Student: Which surface of the target does this binder cover? The target is an RNase H type-1 domain-containing protein from Brassiceae, perhaps one domain of a longer chain, and the binder is a 69-residue minibinder.
Target: MSLQTPTPFVTCKTGAAWNKSSNKAGLAWVFIEITDAKKNQGSMTQDLVTSPLIAEALALRSGLVSAADMNLTQIHIFSDNSTLIRAINNDMQIKEIYEIITNIQQIASAFVDISFSHLSRNFNSEADTLAKNAIATLVVSDPLMRGTWT
Starting binder: LSPRRIVNLLPAAIYYLEQGMSLKETYKYLKKNEKIPPKDRAQLKEHLFVFFIANSDETIEEVFGDDDD

This is the structural model for those sequences.
Amino acid sequence: MSLQTPTPFVTCKTGAAWNKSSNKAGLAWVFIEITDAKKNQGSMTQDLVTSPLIAEALALRSGLVSAADMNLTQIHIFSDNSTLIRAINNDMQIKEIYEIITNIQQIASAFVDISFSHLSRNFNSEADTLAKNAIATLVVSDPLMRGTWT
Amino acid sequence: LSPRRIVNLLPAAIYYLEQGMSLKETYKYLKKNEKIPPKDRAQLKEHLFVFFIANSDETIEEVFGDDDD
């Protein structure tokens, strides 16, 4: 019988690009598996996004949902938005993103090992670029809300 | 070197880089301070490289080269 390998531990960088004039955002996430350093990534667009903080929160949620869809249970998520990270870790309450944070925490409760940390913008360029590319061009996407950017 | 330990080193690495250390200096400091045994050093270098050196033409050897003993 094939033995099940240990569940991988991954890191996930998330990023967003918000377009104020259209109220649209590109959302992106980049996974790196700890043991073999393999990368996996995704992006999508989201309509009706009214602030950069909301965009960043949705990007982090989308990365977390993608991890859950891949049956990952051990993850460390990074964002370059320190306000978002502090809100998720219950260091402060932010009304603007309260429902998104609640949803993130609900999804996180199914993970065996999950942590959230800040990462300076200088080290998040990969996720930022993916997010900008998503909103700059129409790409095939599978958004959590089934929206398409047009 | 366990996956959890590697993940726990990343916030420290981020802090050192933000203080102005190079990735090579950060690796050397982590290696010494965390007493990373030789068998685990290639894995640590690879993870630091992949996590921090996005979109670069540099190789791991170019970034860390003189640390191979």

Tutor: Mostly the face of a β-sheet and the loops beside it. On the target, Thr11, Lys13, Ile32, Ala37, Lys39, His76 and Phe78 lie on strands, with Phe9, Ile34, Leu119 and Phe123 in loops at the edges. The binder lays two helices there. Helix 1 runs from Pro3 past Val7 and Leu10 to Leu17 and Glu18; helix 3 brings Glu46, His47, Val50, Phe51 and Phe52. Structures and binding effects here are all model predictions; nothing has been tested in the lab. The starting binder is our first reference.

Student: Start with F51Y. What does Phe51 do?

Tutor: This helix 3 residue sits against the target's Thr11, Lys13, Ile32, Phe78 and Leu119, and its backbone hydrogen-bonds to Lys13. The mutation keeps the ring and adds a hydroxyl. It is predicted to weaken binding by a large margin, so the reference stays. The model can't place the mutant reliably, so its new contacts are unknown. Perhaps the added polar group is unwelcome in a largely greasy pocket.

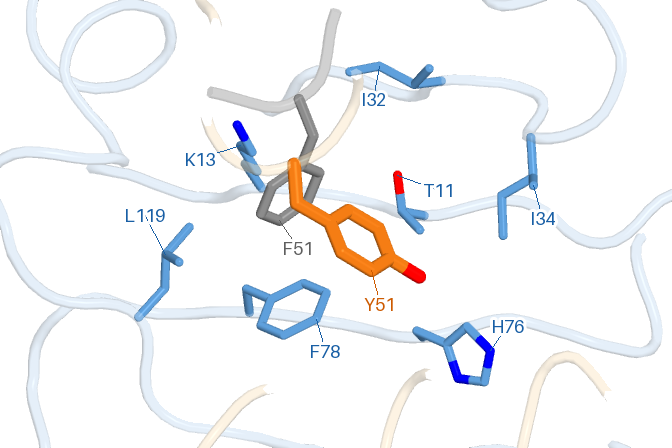
F51Y on the binder, with the old side chain in gray, the new one in orange and target residues including Lys13, Ile32, Phe78 and Leu119 in blue. Dashes in these pictures mark polar contacts in a single prediction; the text follows the consensus of the predictions, so the two can differ.

Student: And P3W + V50D? Pro3 is near the start of helix 1, touching the target's Phe9 and Ile34, while Val50 on helix 3 touches Ile32, Ala37 and Lys39.

Tutor: The pair ranks lower, and the reference is kept. Neither new side chain has a dependable position. A charged Asp50 beside Ile32 and Ala37 is a plausible problem, but the two mutations came together, so the blame can't be divided.

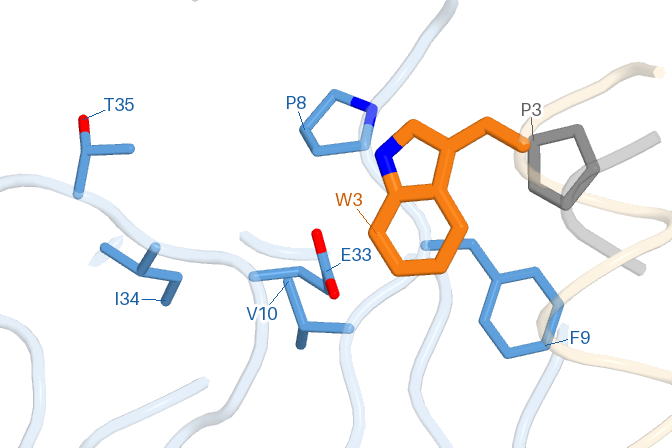
P3W on the binder, near the target's Phe9 and Ile34.

Student: What about P11L + F51L? Pro11, on helix 1, only grazes the target's His76 and Ser117; Phe51 has the broad contacts you described.

Tutor: Computed binding goes down sharply, and we stay with the reference. The mutant's pose is too uncertain to read. Leu51 is greasy but has no aromatic ring, which may matter, though P11L could share the blame.

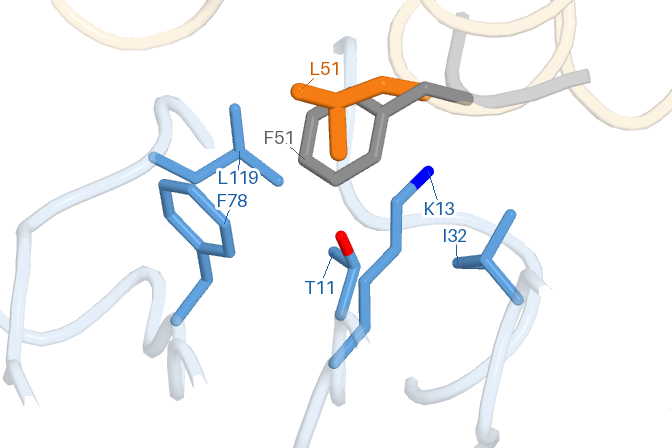
F51L on the binder, facing the target's Thr11, Lys13, Ile32, Phe78 and Leu119.

Student: Try Q43E + V50L. Gln43 is on helix 3, at the margin near the target's Ile34 and Thr35. Val50 keeps its contacts with Ile32, Ala37 and Lys39.

Tutor: This mutant is computed to be strongly unfavorable, so the reference holds. No reliable contacts can be given for Glu43 or Leu50. Leu50 is bulkier than valine and Glu43 adds a negative charge; the prediction doesn't say which one hurts.

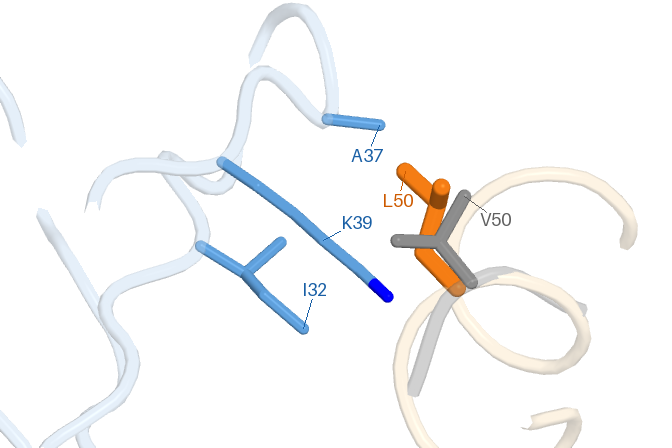
V50L laid onto the earlier design's pose, by the target's Ile32, Ala37 and Lys39.

Student: Back to position 51, with F51T. Could a small side chain still fill the space Phe51 fills between Ile32, Phe78 and Leu119?

Tutor: It ranks far lower, and the reference is unchanged. Thr51 has no trusted placement. Threonine is much smaller than phenylalanine and partly polar, so lost greasy contact is a reasonable inference.

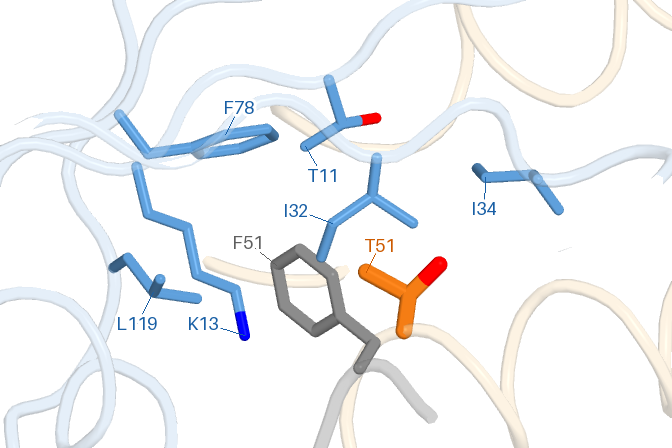
F51T on the binder, near the target's Ile32, Ile34, Phe78 and Leu119.

Student: Then F51H, which keeps an aromatic ring against those same target residues?

Tutor: It too is predicted to weaken binding greatly, and is not carried forward. The pose is again unclear. Histidine is aromatic but polar, so a ring alone seems not to be enough here.

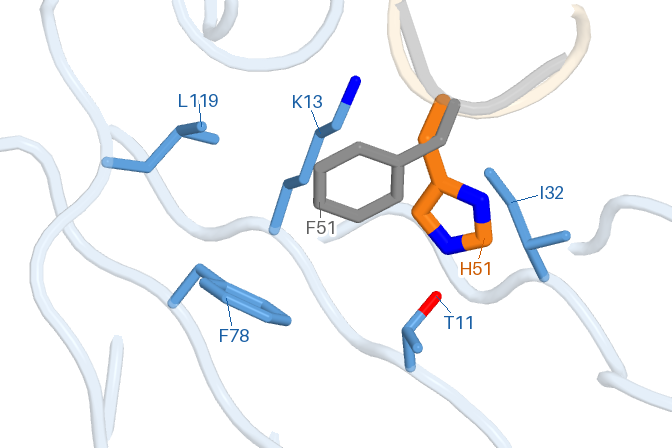
F51H laid onto the earlier design's pose, by the target's Lys13, Ile32, Phe78 and Leu119.

Student: Consider E18K. Glu18 is near the end of helix 1 and touches the target's Ser120.

Tutor: Computed binding falls a long way, so the reference remains. Lys18 can't be placed with confidence. The mutation swaps a negative charge for a positive one, but a single contact with a neutral serine doesn't explain so large a loss.

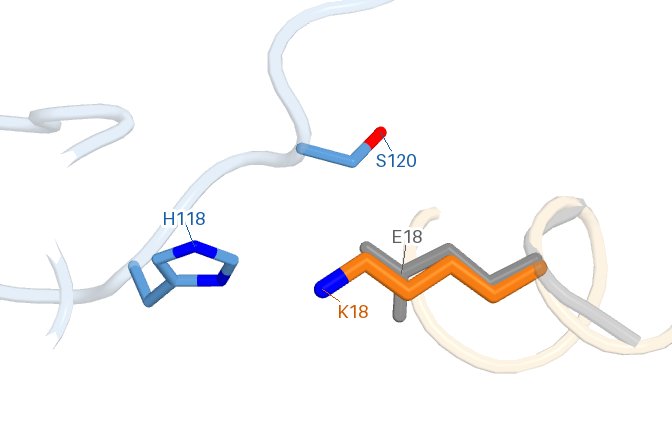
E18K laid onto the earlier design's pose, near the target's His118 and Ser120.

Student: Now A54P, in the loop after helix 3. Ala54 rests against the target's Glu126.

Tutor: This mutant ranks higher and becomes the new reference. Pro54 still rests against Glu126, so the contacts don't account for the gain. Proline is more rigid than alanine, and a steadier loop is one possible reason.

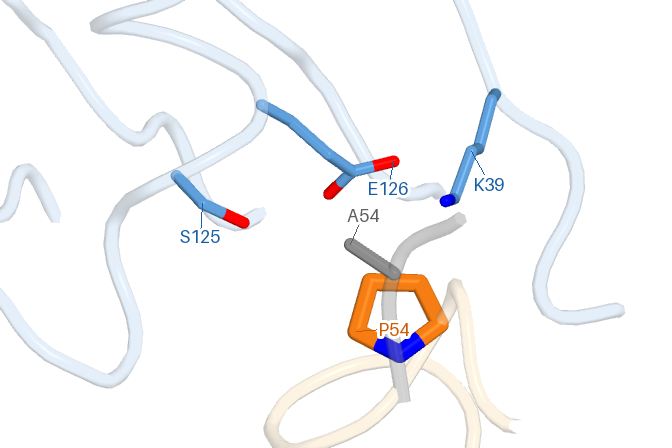
A54P on the binder, near the target's Lys39, Ser125 and Glu126.

Student: Does F51Y fare any differently with Pro54 in place? Phe51 still has the same contacts, including its backbone hydrogen bond to the target's Lys13.

Tutor: No, it is again computed to be far less favorable, and the Pro54 design stays the reference. Tyr51 still lacks a clear pose. The same inference applies: a hydroxyl suits this greasy site poorly.

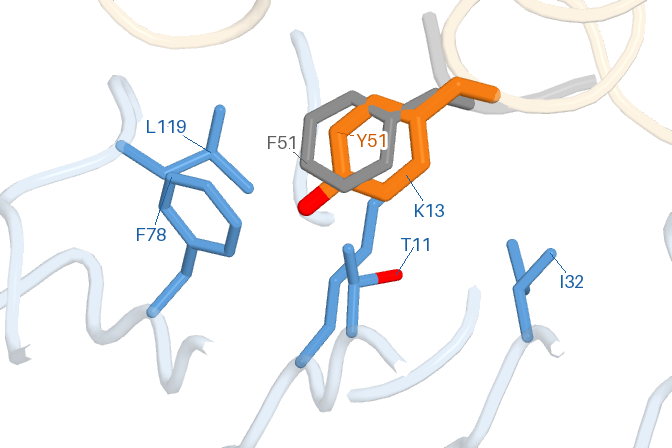
F51Y in the Pro54 design, facing the target's Thr11, Lys13, Ile32, Phe78 and Leu119.

Student: What of L17Y + E46D? Leu17, on helix 1, touches the target's Phe123, and Glu46, on helix 3, touches Ala37.

Tutor: The pair is predicted to weaken binding, so neither mutation is kept. Both new residues are poorly resolved. Tyrosine is bulkier and more polar than leucine, and aspartate is shorter than glutamate; either change could be responsible.

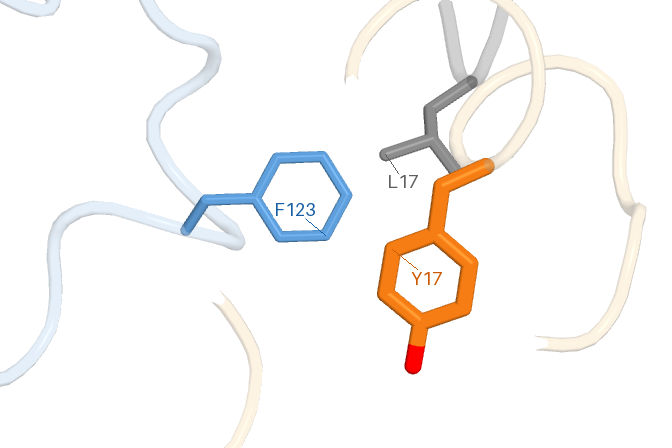
L17Y on the binder, beside the target's Phe123.

Student: Next, H47L. His47 is on helix 3, where its side chain hydrogen-bonds to the backbone of the target's Ile34 and also touches Ile34 and Ala37. Wouldn't we lose that bond?

Tutor: We do, yet computed binding goes up by a large margin, and this mutant becomes the reference. Leu47 touches only Ile34. Greasy leucine may simply suit isoleucine better than polar histidine does, enough to outweigh the lost bond.

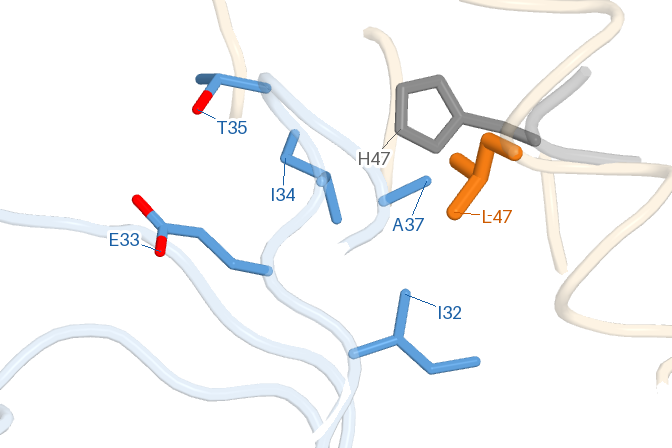
H47L on the binder, near the target's Ile32, Ile34 and Ala37.

Student: And P3A + E46Q? Pro3 touches the target's Phe9 and Ile34; Glu46 touches Ala37.

Tutor: Together they rank higher, and both enter the reference. Ala3 keeps Ile34 but loses Phe9. Gln46 keeps Ala37 and gains a side-chain hydrogen bond to the backbone of Asp36. Removing a negative charge close to that aspartate may help too, but the two mutations were never separated.

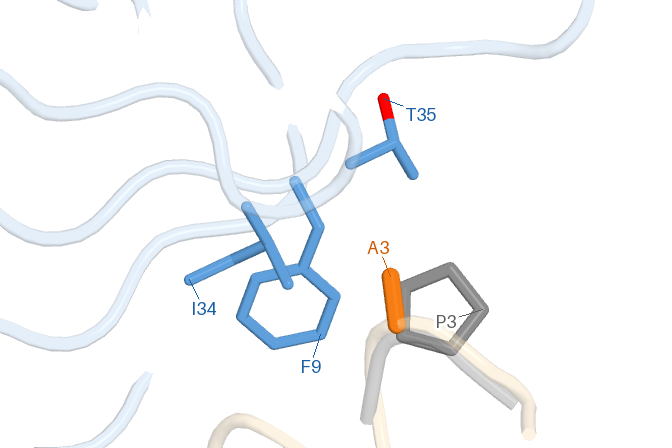
P3A on the binder, near the target's Phe9, Ile34 and Thr35.

Student: Position 54 again: P54H. Pro54 touches the target's Glu126, and histidine could offer a polar group.

Tutor: It does, but the mutant ranks lower and Pro54 stays. His54 hydrogen-bonds to Ser125 and still touches Glu126. The contacts look richer, so they don't explain the drop; losing proline's rigidity is a possibility.

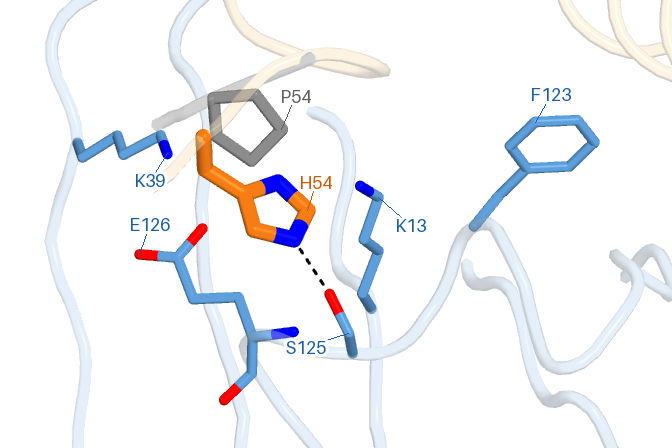
P54H on the binder, near the target's Ser125 and Glu126.

Student: How about P11K + N55D? Pro11 now sits against the target's His76, while Asn55, in the loop, has no steady contact.

Tutor: That is computed to be unfavorable, and the reference stands. Lys11 leaves His76 and only brushes Ser117. Asp55 sits near Glu126, where like charges should repel. Elsewhere, Ala3 and Val7 lose Ile34 and Arg4 loses Phe9. This mutant alone can't apportion the cost.

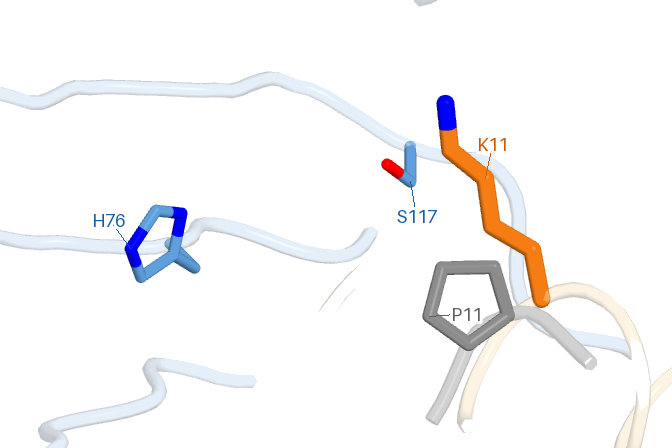
P11K from the double mutant, near the target's His76 and Ser117.

Student: Then a gentle one, V7I. Val7, on helix 1, touches the target's Phe9 and Ile34.

Tutor: Gentle or not, it is predicted to weaken binding, so valine is kept. Ile7 reaches more of the target: Phe9, Val10, Thr11, Ile34 and His76. More contacts don't mean a better rank here; the larger side chain may be a tighter fit than the site favors.

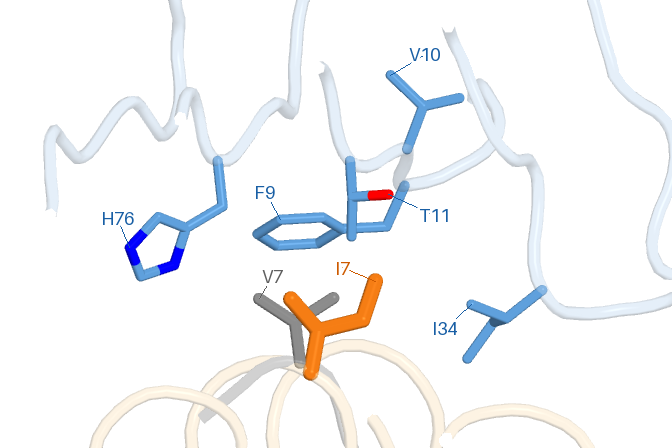
V7I on the binder, near the target's Phe9, Thr11, Ile34 and His76.

Student: Can we isolate P11K, leaving Asn55 alone? Pro11 still touches His76.

Tutor: Yes, and computed binding drops far below the reference, which is retained. Lys11 again only brushes Ser117, and the whole pose shifts. Ile6 gains Phe9, Val50 gains Ile34, and Gln46 gains a hydrogen bond to the backbone of Ile34. But Ala3 loses Ile34, and Arg4 loses both Phe9 and its salt bridge with Asp113. So P11K is harmful by itself in the model, perhaps because a long, charged side chain replaces a compact one.

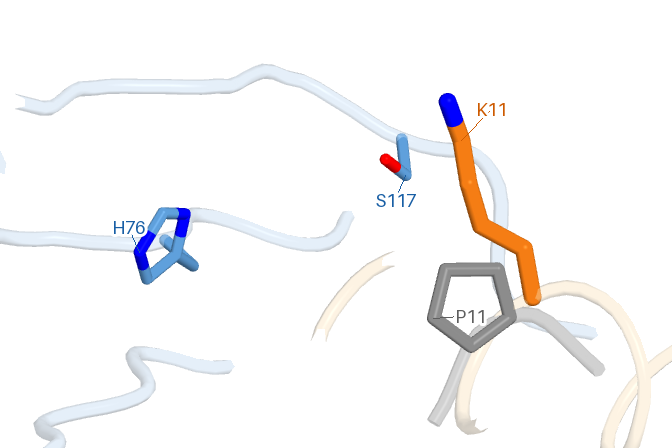
P11K alone on the binder, near the target's His76 and Ser117.

Student: What does V50F do? Val50 touches the target's Ile32, Ala37 and Lys39.

Tutor: The mutant ranks lower, leaving the reference in place. Phe50 keeps only Ala37, though Val7 picks up Thr11. The ring is probably too bulky to settle where valine did.

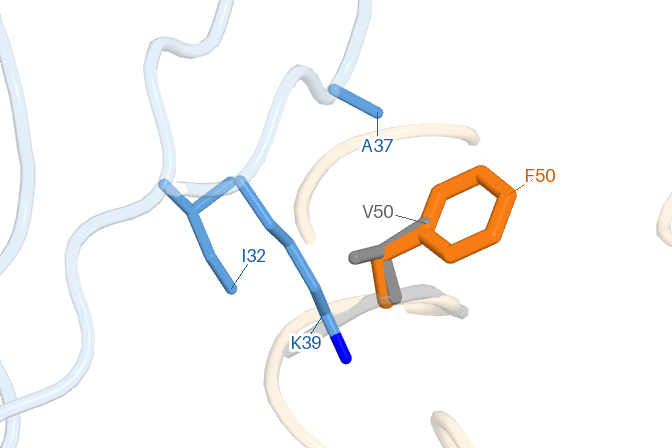
V50F on the binder, by the target's Ile32, Ala37 and Lys39.

Student: And F52W? Phe52 is Phe51's neighbor on helix 3, and touches the target's Phe123.

Tutor: A large predicted loss, so Phe52 remains. Trp52 has no settled position. It is still aromatic, so its extra size is the likelier difficulty.

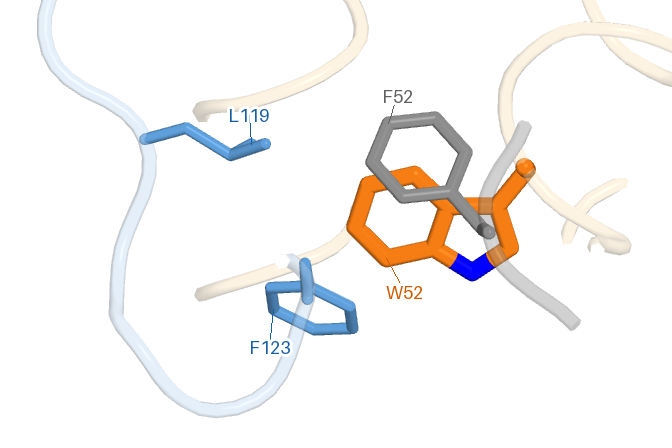
F52W on the binder, near the target's Leu119 and Phe123.

Student: Finally, V7I + A12D. Val7 has its contacts with Phe9 and Ile34; Ala12, on helix 1, has no steady contact.

Tutor: Computed binding goes down, and the reference is unchanged. Ile7 makes the same wider set of contacts as before, and Asp12 touches nothing steadily. V7I is unfavorable alone, so A12D at least doesn't rescue it.

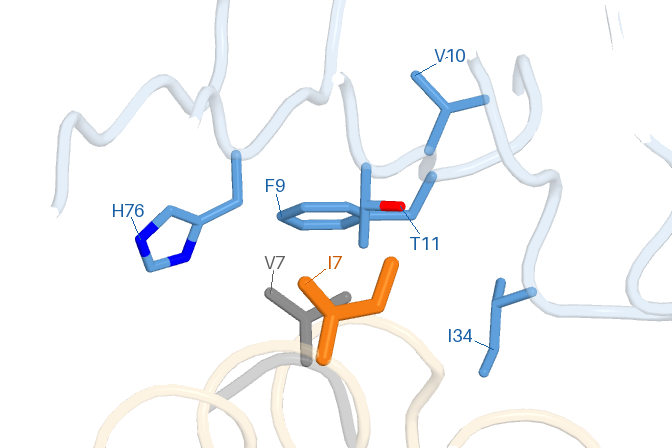
V7I from the double mutant, near the target's Phe9, Val10, Thr11, Ile34 and His76.

Student: So which design comes out best?

Tutor: The one carrying P3A, E46Q, H47L and A54P, which is predicted to bind far better than the starting binder.
Best design: LSARRIVNLLPAAIYYLEQGMSLKETYKYLKKNEKIPPKDRAQLKQLLFVFFIPNSDETIEEVFGDDDD

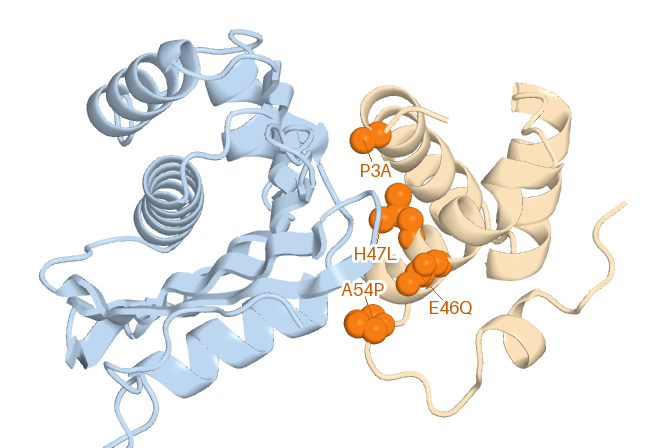
The whole complex, with the target in pale blue, the binder in pale orange and the side chains that differ from the start as orange spheres.

Student: What does this target want from a binder?

Tutor: The predictions favor a greasy core with a close fit. Phe51 is central: tyrosine, histidine and threonine each lose badly, as does leucine, though that came with P11L. Phe52 is favored over tryptophan against Phe123. Val50 and Val7 look best as valine: phenylalanine at 50 and isoleucine at 7 each rank lower alone, while aspartate and leucine at 50 were tried only in losing pairs.

Against Ile34, leucine at 47 is strongly favored over histidine. Near Asp36, a neutral, hydrogen-bonding glutamine at 46 looks promising, but it arrived with Ala3, so the credit is shared. Proline is preferred at 11 over lysine, and at 54 over alanine and histidine. Glu18 is better not turned into lysine, for reasons the contacts leave open.

What to avoid, then, is polar or oversized side chains in the core, and a new negative charge near Glu126, though that last caution rests on a pair. And don't judge a mutation by counting its contacts: V7I and P54H both gain some and still rank lower.